# Fitting a small helical binder to a bacterial DUF1508 protein

The starting design is a 65-residue minibinder that rests its second and third helices on the strands and loops of its target, a bacterial DUF1508 domain-containing protein.

Target sequence: MTINLRKSEAKEPFSFIYVNAEGKTIVKSENYSQKPSAKNGIESVRKNCQDDARYEFKKSSNEKFFFNIKATNAQFVGTSALFVTEEERTAAIAELKVDSADAKVSEV

Starting design: QTILERALELGANMSDDEMRGNLLSIFMQAMADTGEGDEDGPVEEYDEMRDPILDAWRARKRAQQ

This is the structural model for those sequences.
Amino acid sequence: MTINLRKSEAKEPFSFIYVNAEGKTIVKSENYSQKPSAKNGIESVRKNCQDDARYEFKKSSNEKFFFNIKATNAQFVGTSALFVTEEERTAAIAELKVDSADAKVSEV
Amino acid sequence: QTILERALELGANMSDDEMRGNLLSIFMQAMADTGEGDEDGPVEEYDEMRDPILDAWRARKRAQQ
């Protein structure tokens, strides 16, 4: 699992993504104006992904599944990709819990 | 229905603080609901659509007084 710290041309250019070994985006952050804010968000995902109470499970009207991770103060930390099944969403959470602590940050 | 129209609908009853704090989640929901999303998630589309969505939402709120 790799963490890509991104800088776009947007007004708030910094964000991060957690990408699994298959190249699938598992978690995306909000956009930040400052790089250190994005780095703090990376660490917040590593910490909060371990606690099942931090997950908000979502389902679209077209039966796609995703999740949000929130900190203990209900602050939004990140959102997942869209999954076709709940089982794929659950598998992505399991990957995140196992791999996030050792995932390396790549600044792109 | 467009992603923009769906996002405005999803945020219709939110405060400004709620909309700002949940904007990415609202975008993901809108994209999923409209069927325009990629299975891998549209990371780059959010960069382009975040500010337009928030601006349109705020304009609608002002029109409702």

All interfaces here are computer models, and every effect on binding is predicted from them rather than measured.

On binder helix 2, L24 lies against target K28, E30, F76 and T79, while M28 covers target F66, A81 and L82. Helix 3 is more polar: binder D47 forms a salt bridge with target R6, and binder R50 pairs with target E12 and E30. Each step edits the working design, meaning the best one so far, and is judged against it.

## The contact faces of helices 2 and 3

In step 1 the binder is altered by Q29N and R50N, and its predicted grip stays about as it was. Binder Q29 hydrogen-bonds to the backbone of target K59 and touches target F66, whereas the shorter N29 bonds to target K58. Binder N50 gives up the arginine's salt bridges. The pose shifts, and new contacts, such as a backbone hydrogen bond from binder L24 to target E30, may compensate. Neither edit is kept.

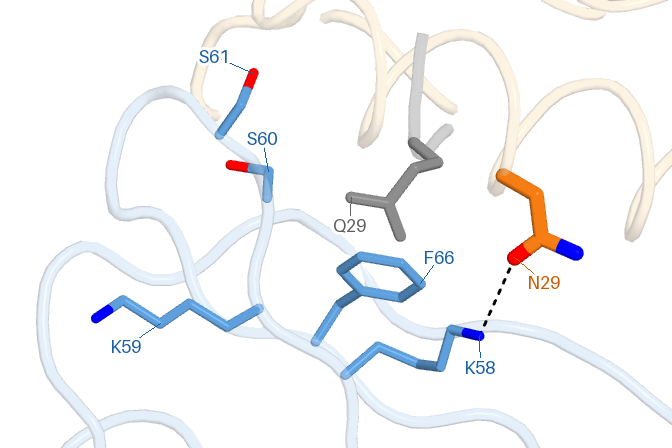
Q29N beside target K58, K59 and F66, with the old side chain gray, the new one orange and target residues blue. Only one of the repeated predictions is pictured each time, with dashes for its possible hydrogen bonds; a bond that most other predictions lack is treated as absent in the text.

Step 2, with M31L and D47G, is predicted to lower affinity. The variant has no reliably modelled placement, so only the old contacts offer clues: binder M31 touches target L82, and binder D47 engages target R6 and N31. Glycine removes the carboxylate and tends to destabilize helices, a plausible cost, though the leucine may contribute. Both edits are dropped.

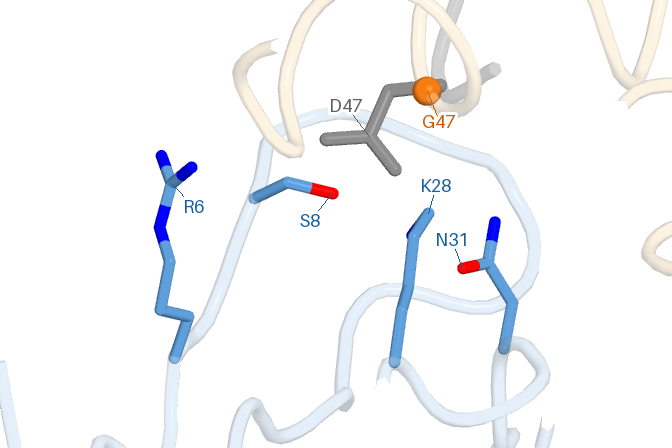
D47G with target R6, S8, K28 and N31.

Step 3 introduces G21H and E39H, and the computed verdict is neutral for binding. Binder position 21 only grazes target F76 with either residue. In the binder's loop, H39 settles against target L82, where the glutamate makes only glancing contact. Both sites seem peripheral in this pose, and the starting design stays.

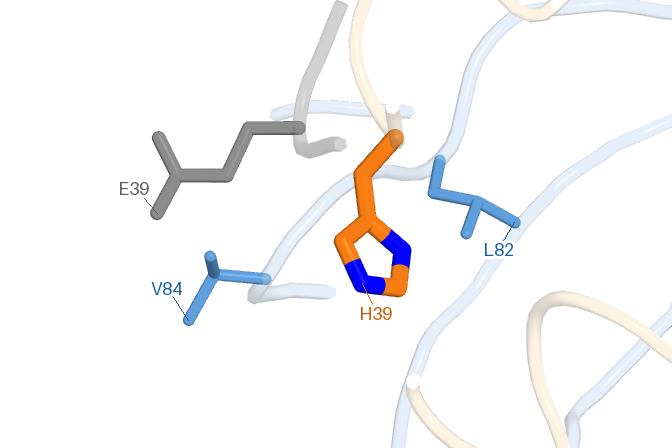
E39H near target L82 and V84.

In step 4, S25D and E44P greatly loosen the predicted grip, leaving no trustworthy pose. In the working design, binder S25 hydrogen-bonds to target N68, and binder E44 hardly reaches target R6. Aspartate may bring an awkward charge into the interface, while proline, which lacks a backbone amide hydrogen, may disturb helix 3. The effects cannot be separated, and neither edit is retained.

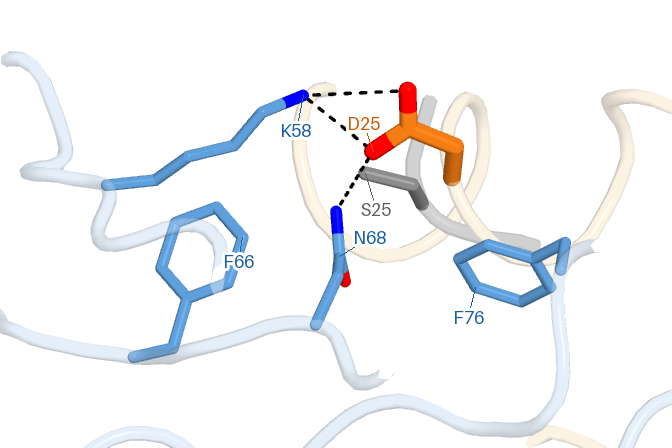
S25D among target K58, F66, N68 and F76.

The step 5 variant, L24K with R50K, is modelled as affinity-lowering and is set aside. Its placement is uncertain. Binder K24 would put a charge where leucine fits against target F76 and T79. Binder K50 stays positive but lacks arginine's broad guanidinium group, which spans target E12 and E30. Either change could matter.

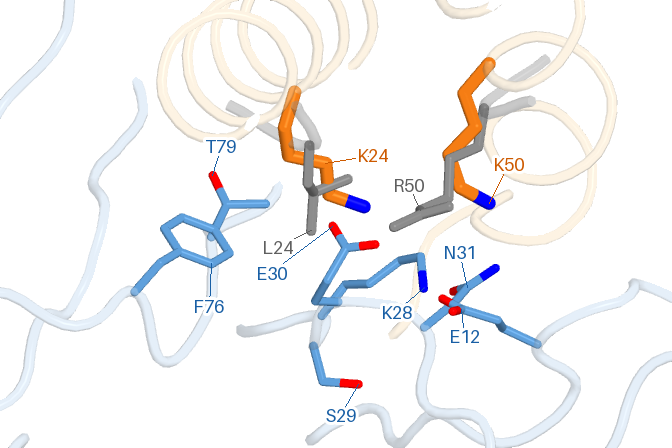
L24K and R50K laid onto the earlier design's pose, with target E12, E30, F76 and T79.

## The connecting loop and the start of helix 3

Step 6 makes G41L and E45L, and the computed verdict is strongly stabilizing for binding. Binder G41 merely brushes target A81, but L41 lies across target V27, K28, S80 and A81. Its neighbour D40 also gains a backbone-to-backbone hydrogen bond with target L82. Binder position 45 has no lasting target contact before or after, so the added nonpolar packing at 41 is the likelier cause, although it is not tested alone. Both edits enter the working design.

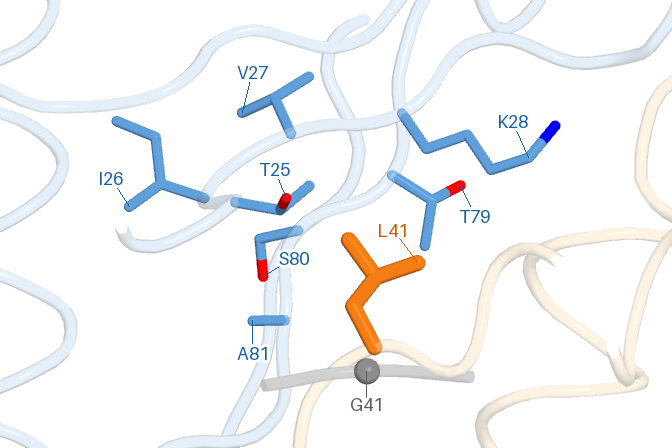
G41L with target V27, K28, S80 and A81.

In step 7 the binder takes on N13D and P42W, and its predicted grip tightens. Binder P42 has no steady partner, whereas the broad ring of W42 covers target T25, K28, S80 and A81. There is a trade: binder L41 releases target V27 and K28, and the backbone bond of binder D40 disappears. Binder position 13 makes no persistent contact either way, which points to the tryptophan without proving its role. Both edits are carried forward.

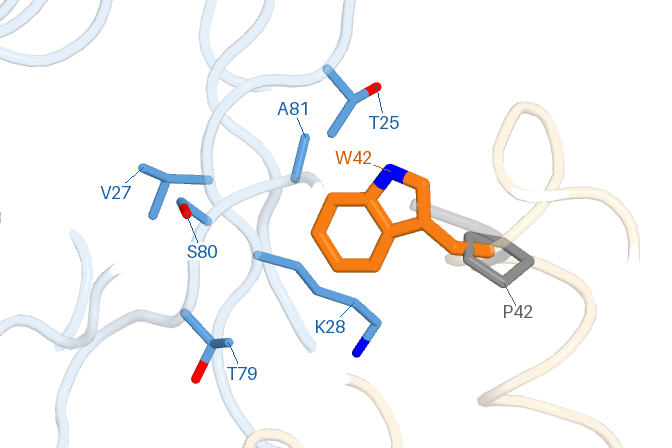
P42W with target T25, K28, S80 and A81.

## Helix 2 along the target surface

Step 8, pairing N22R with G35A, is predicted to preserve affinity. Binder R22 leans on target F76 as the asparagine does, and binder position 35 still only skims target N62. Neither residue finds a new partner, and the working design is unchanged.

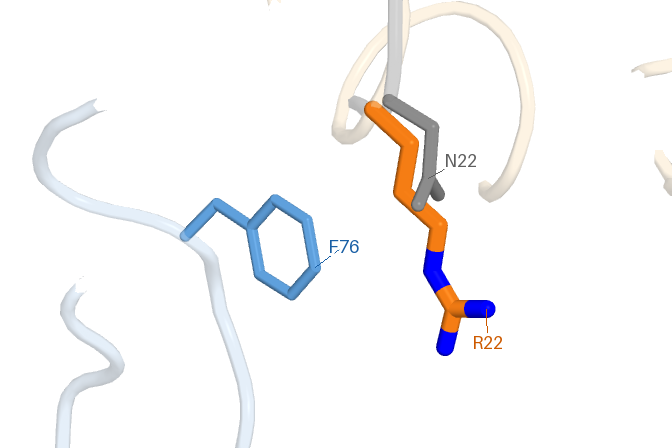
N22R next to target F76.

For L24M and D51N in step 9, the computed verdict is neutral. Binder M24 keeps the leucine's contacts with target K28 and T79 and exchanges target E30 for F76, suggesting that another flexible nonpolar chain can serve. Binder N51 hydrogen-bonds to target E12, replacing the aspartate's bond to the backbone of target K11. The exchanges appear to balance, and the edits are not adopted.

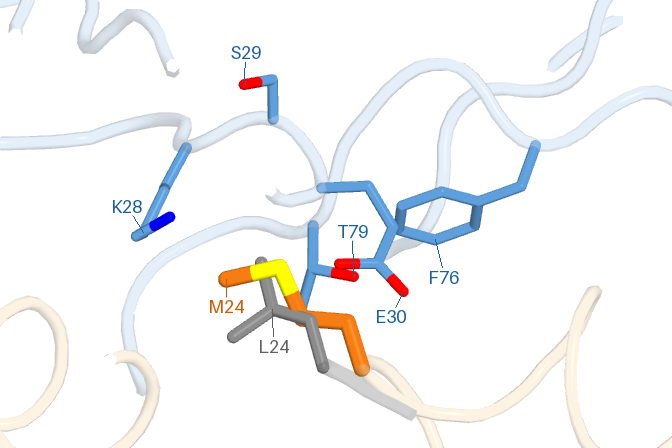
L24M with target K28, E30, F76 and T79.

In step 10 the binder is altered by N22Y and L23E, which loosen its predicted grip. Binder Y22 keeps the contact with target F76. Binder L23 offers a backbone hydrogen bond to target E30, but E23 puts a negative charge close to that same glutamate. Repulsion is a reasonable explanation, though the tyrosine is not cleared. The pair is discarded.

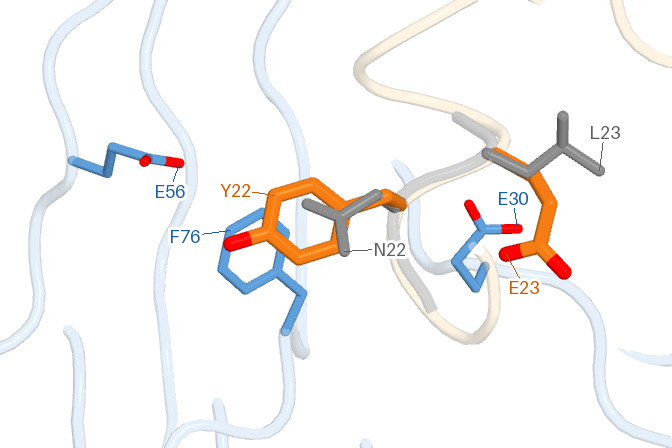
N22Y and L23E near target E30, E56 and F76.

The step 11 variant, M28F with D51E, is expected to lower affinity sharply. Binder F28 touches target F66, T79, A81 and L82 just as methionine does, but nearby binder M31 loses target L82, so the rigid ring may displace its neighbours. Meanwhile binder E51 loses the hydrogen bond to target K11 and approaches the like charge of target E12. Both may hurt, and neither is kept.

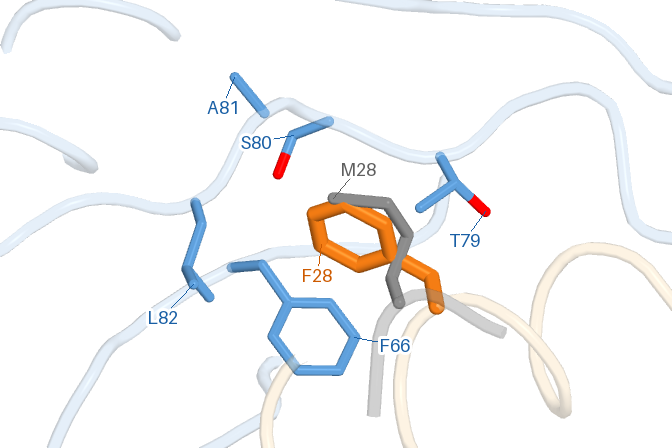
M28F among target F66, T79, A81 and L82.

Step 12 brings L24P and M31L, with a computed verdict of strongly destabilizing for binding. Binder P24 still touches target E30 and T79, but it cannot donate the backbone hydrogen bond that leucine gives to target E30, and it loses target K28. Binder L31 retains contact with target L82. Proline is the more obvious suspect, yet M31L also figures in step 2 and may share the blame. The working design stands.

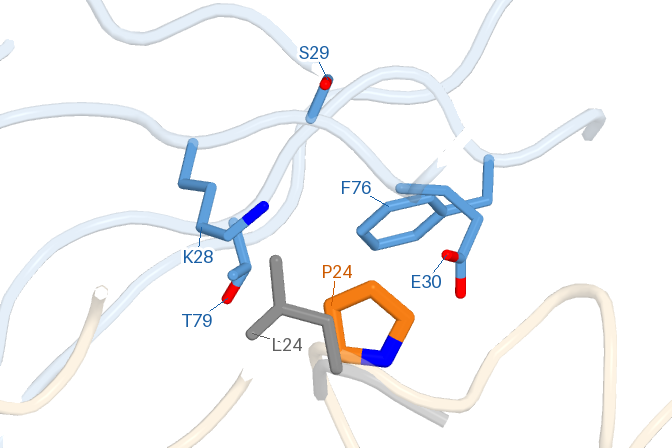
L24P with target K28, E30, F76 and T79.

In step 13, A32V and T34I loosen the predicted grip severely, and no dependable pose emerges. Binder A32 nestles against target K64 and L82 while its backbone bonds to target N62, a residue that binder T34 scarcely meets. Valine may be too bulky for that close approach, and its branched shape suits a helix less well than alanine. The isoleucine's share is unknown, and both edits are rejected.

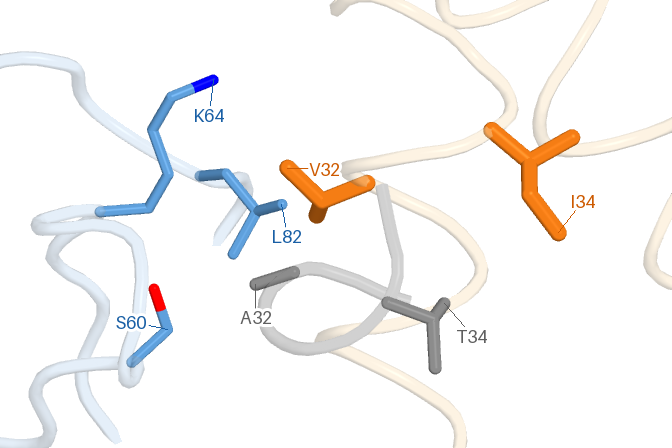
A32V and T34I laid onto the earlier design's pose, with target S60, K64 and L82.

## The charged face of helix 3 and its surroundings

Step 14, combining R20S and R50T, is modelled as affinity-lowering. Binder S20 loses only a faint contact with target E30. Binder T50 forfeits the salt bridges to target E12 and E30, and just grazes target A10 and N31. Those bridges may matter in this pose, although step 1 shows that a shifted pose of the starting design can do without them. Neither edit goes forward.

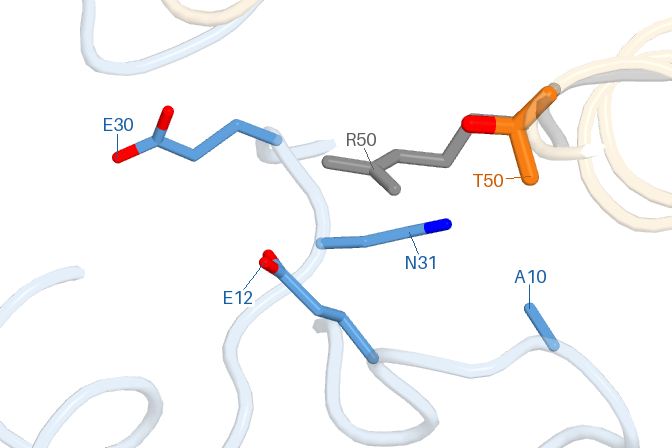
R50T with target A10, E12, E30 and N31.

Step 15 makes E39A and D47S, and the computed verdict is destabilizing for binding. In the current working design, binder E39 forms a salt bridge with target K64, as binder D47 does with target R6. The short, uncharged replacements sustain neither: A39 is left brushing target L82, and S47 target R6. Lost charge pairing probably explains the result, and the edits are dropped.

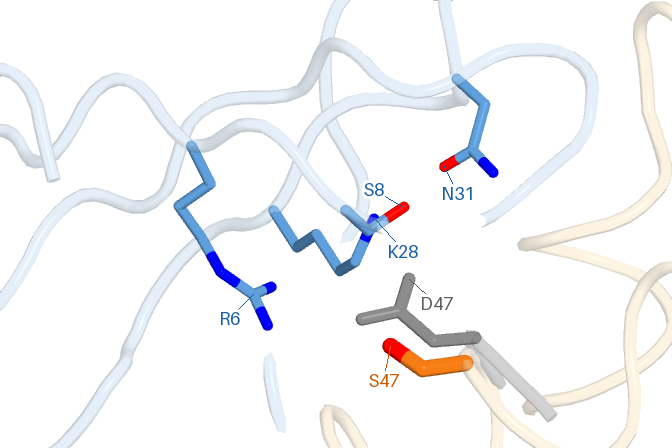
D47S with target R6, S8, K28 and N31.

In step 16 the binder receives G21A and D55G, and its predicted grip weakens. Binder A21, like the glycine, is only marginally in touch with target F76. Binder G55 loses the aspartate's salt bridge to target K11 and may also make helix 3 more flexible, so it is the more plausible cause. The working design remains as it is.

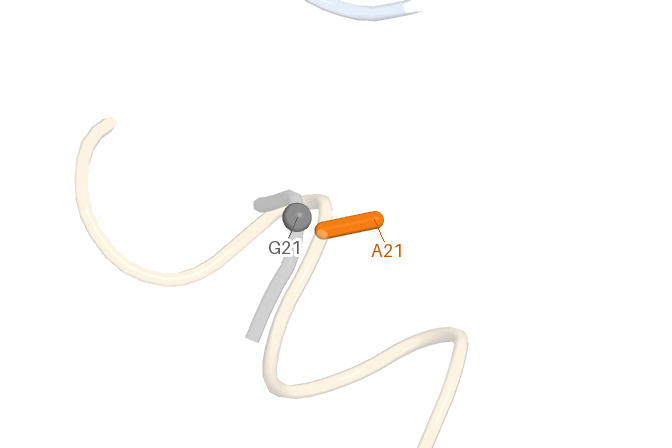
G21A on the binder, with no target residue near enough to be drawn.

The step 17 variant, V43I with D47N, is predicted to lower affinity and is not retained. Although larger than valine, binder I43 loses target I17 while keeping target T25 and K28. Binder N47 hydrogen-bonds to target N31 in place of the salt bridge to target R6. Asparagine resembles aspartate in shape, so charge may be what counts here, though the isoleucine clouds the comparison.

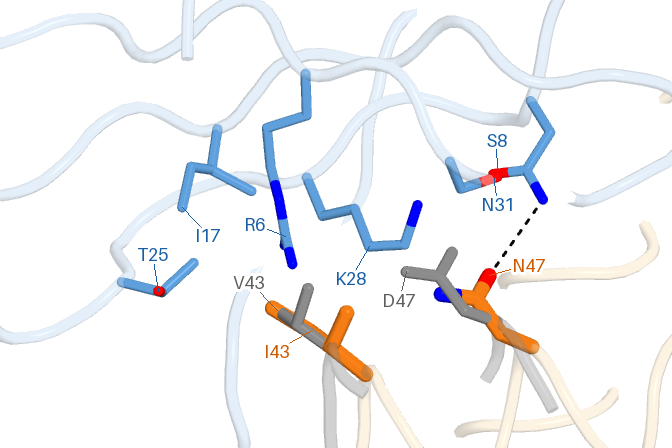
V43I and D47N with target R6, I17, T25, K28 and N31.

For E39M and D51E in step 18, the computed verdict is destabilizing. Binder M39 lies against target K64 and L82 but cannot pair with the lysine's charge. Binder E51 leaves target K11 and again approaches target E12. Since asparagine is tolerated at this position, the difficulty may be a longer acid reaching toward another acid. Both edits are left behind.

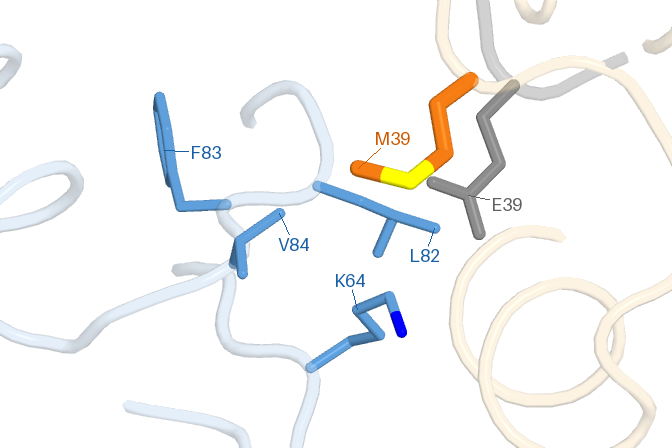
E39M beside target K64, L82, F83 and V84.

In step 19 the binder is altered by L24E and R50E, and its predicted grip becomes much looser. Binder E24 loses the backbone bond to target E30 and sets a carboxylate against target E30, F76 and T79. Binder E50 hydrogen-bonds to target N31, but faces target E12 with a like charge where arginine offers an opposite one. Adding acids to this acidic patch probably causes repulsion, and neither edit is kept.

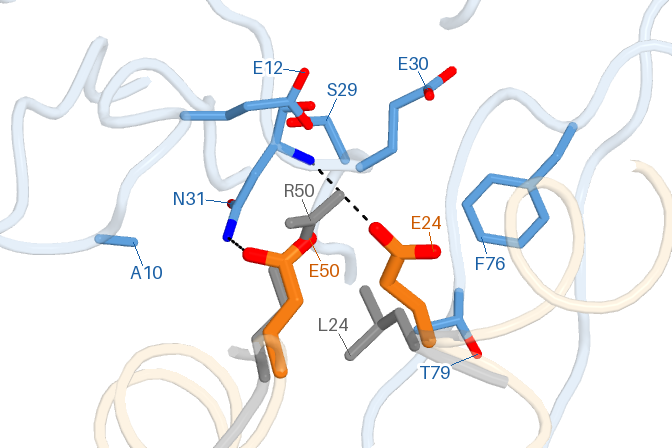
L24E and R50E with target E12, E30, N31, F76 and T79.

## The interface as a whole

The best design overall comes from step 7 and carries N13D, G41L, P42W and E45L. It is predicted to bind far better than the starting design, and its interface is modelled with confidence.

Final design: QTILERALELGADMSDDEMRGNLLSIFMQAMADTGEGDEDLWVELYDEMRDPILDAWRARKRAQQ

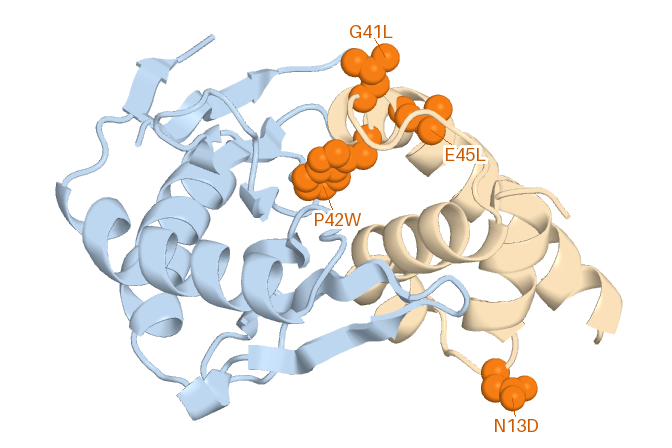
The whole final complex, with the target pale blue, the binder pale orange and side chains that differ from the start as orange spheres.

The predictions favor large nonpolar residues where the binder's loop meets helix 3, with leucine at 41 and tryptophan at 42, the latter covering target T25, K28, S80 and A81. On helix 2 they favor leucine or methionine at binder position 24, methionines at 28 and 31, and a small alanine at 32, alongside hydrogen bonds from binder S25, Q29 and D33. Because the edits come in pairs, these individual preferences are inferences.

Around that packing, the predictions favor complementary charges: binder E39 for target K64, binder D47 for target R6, binder D55 for target K11 and, in this pose, binder R50 for target E12 and E30. Binder position 51 appears to suit a short aspartate or asparagine. They disfavor new acids near target E12 and E30, a charge at binder position 24, extra bulk at binder positions 28 and 32, and new prolines or glycines in the contacting helices.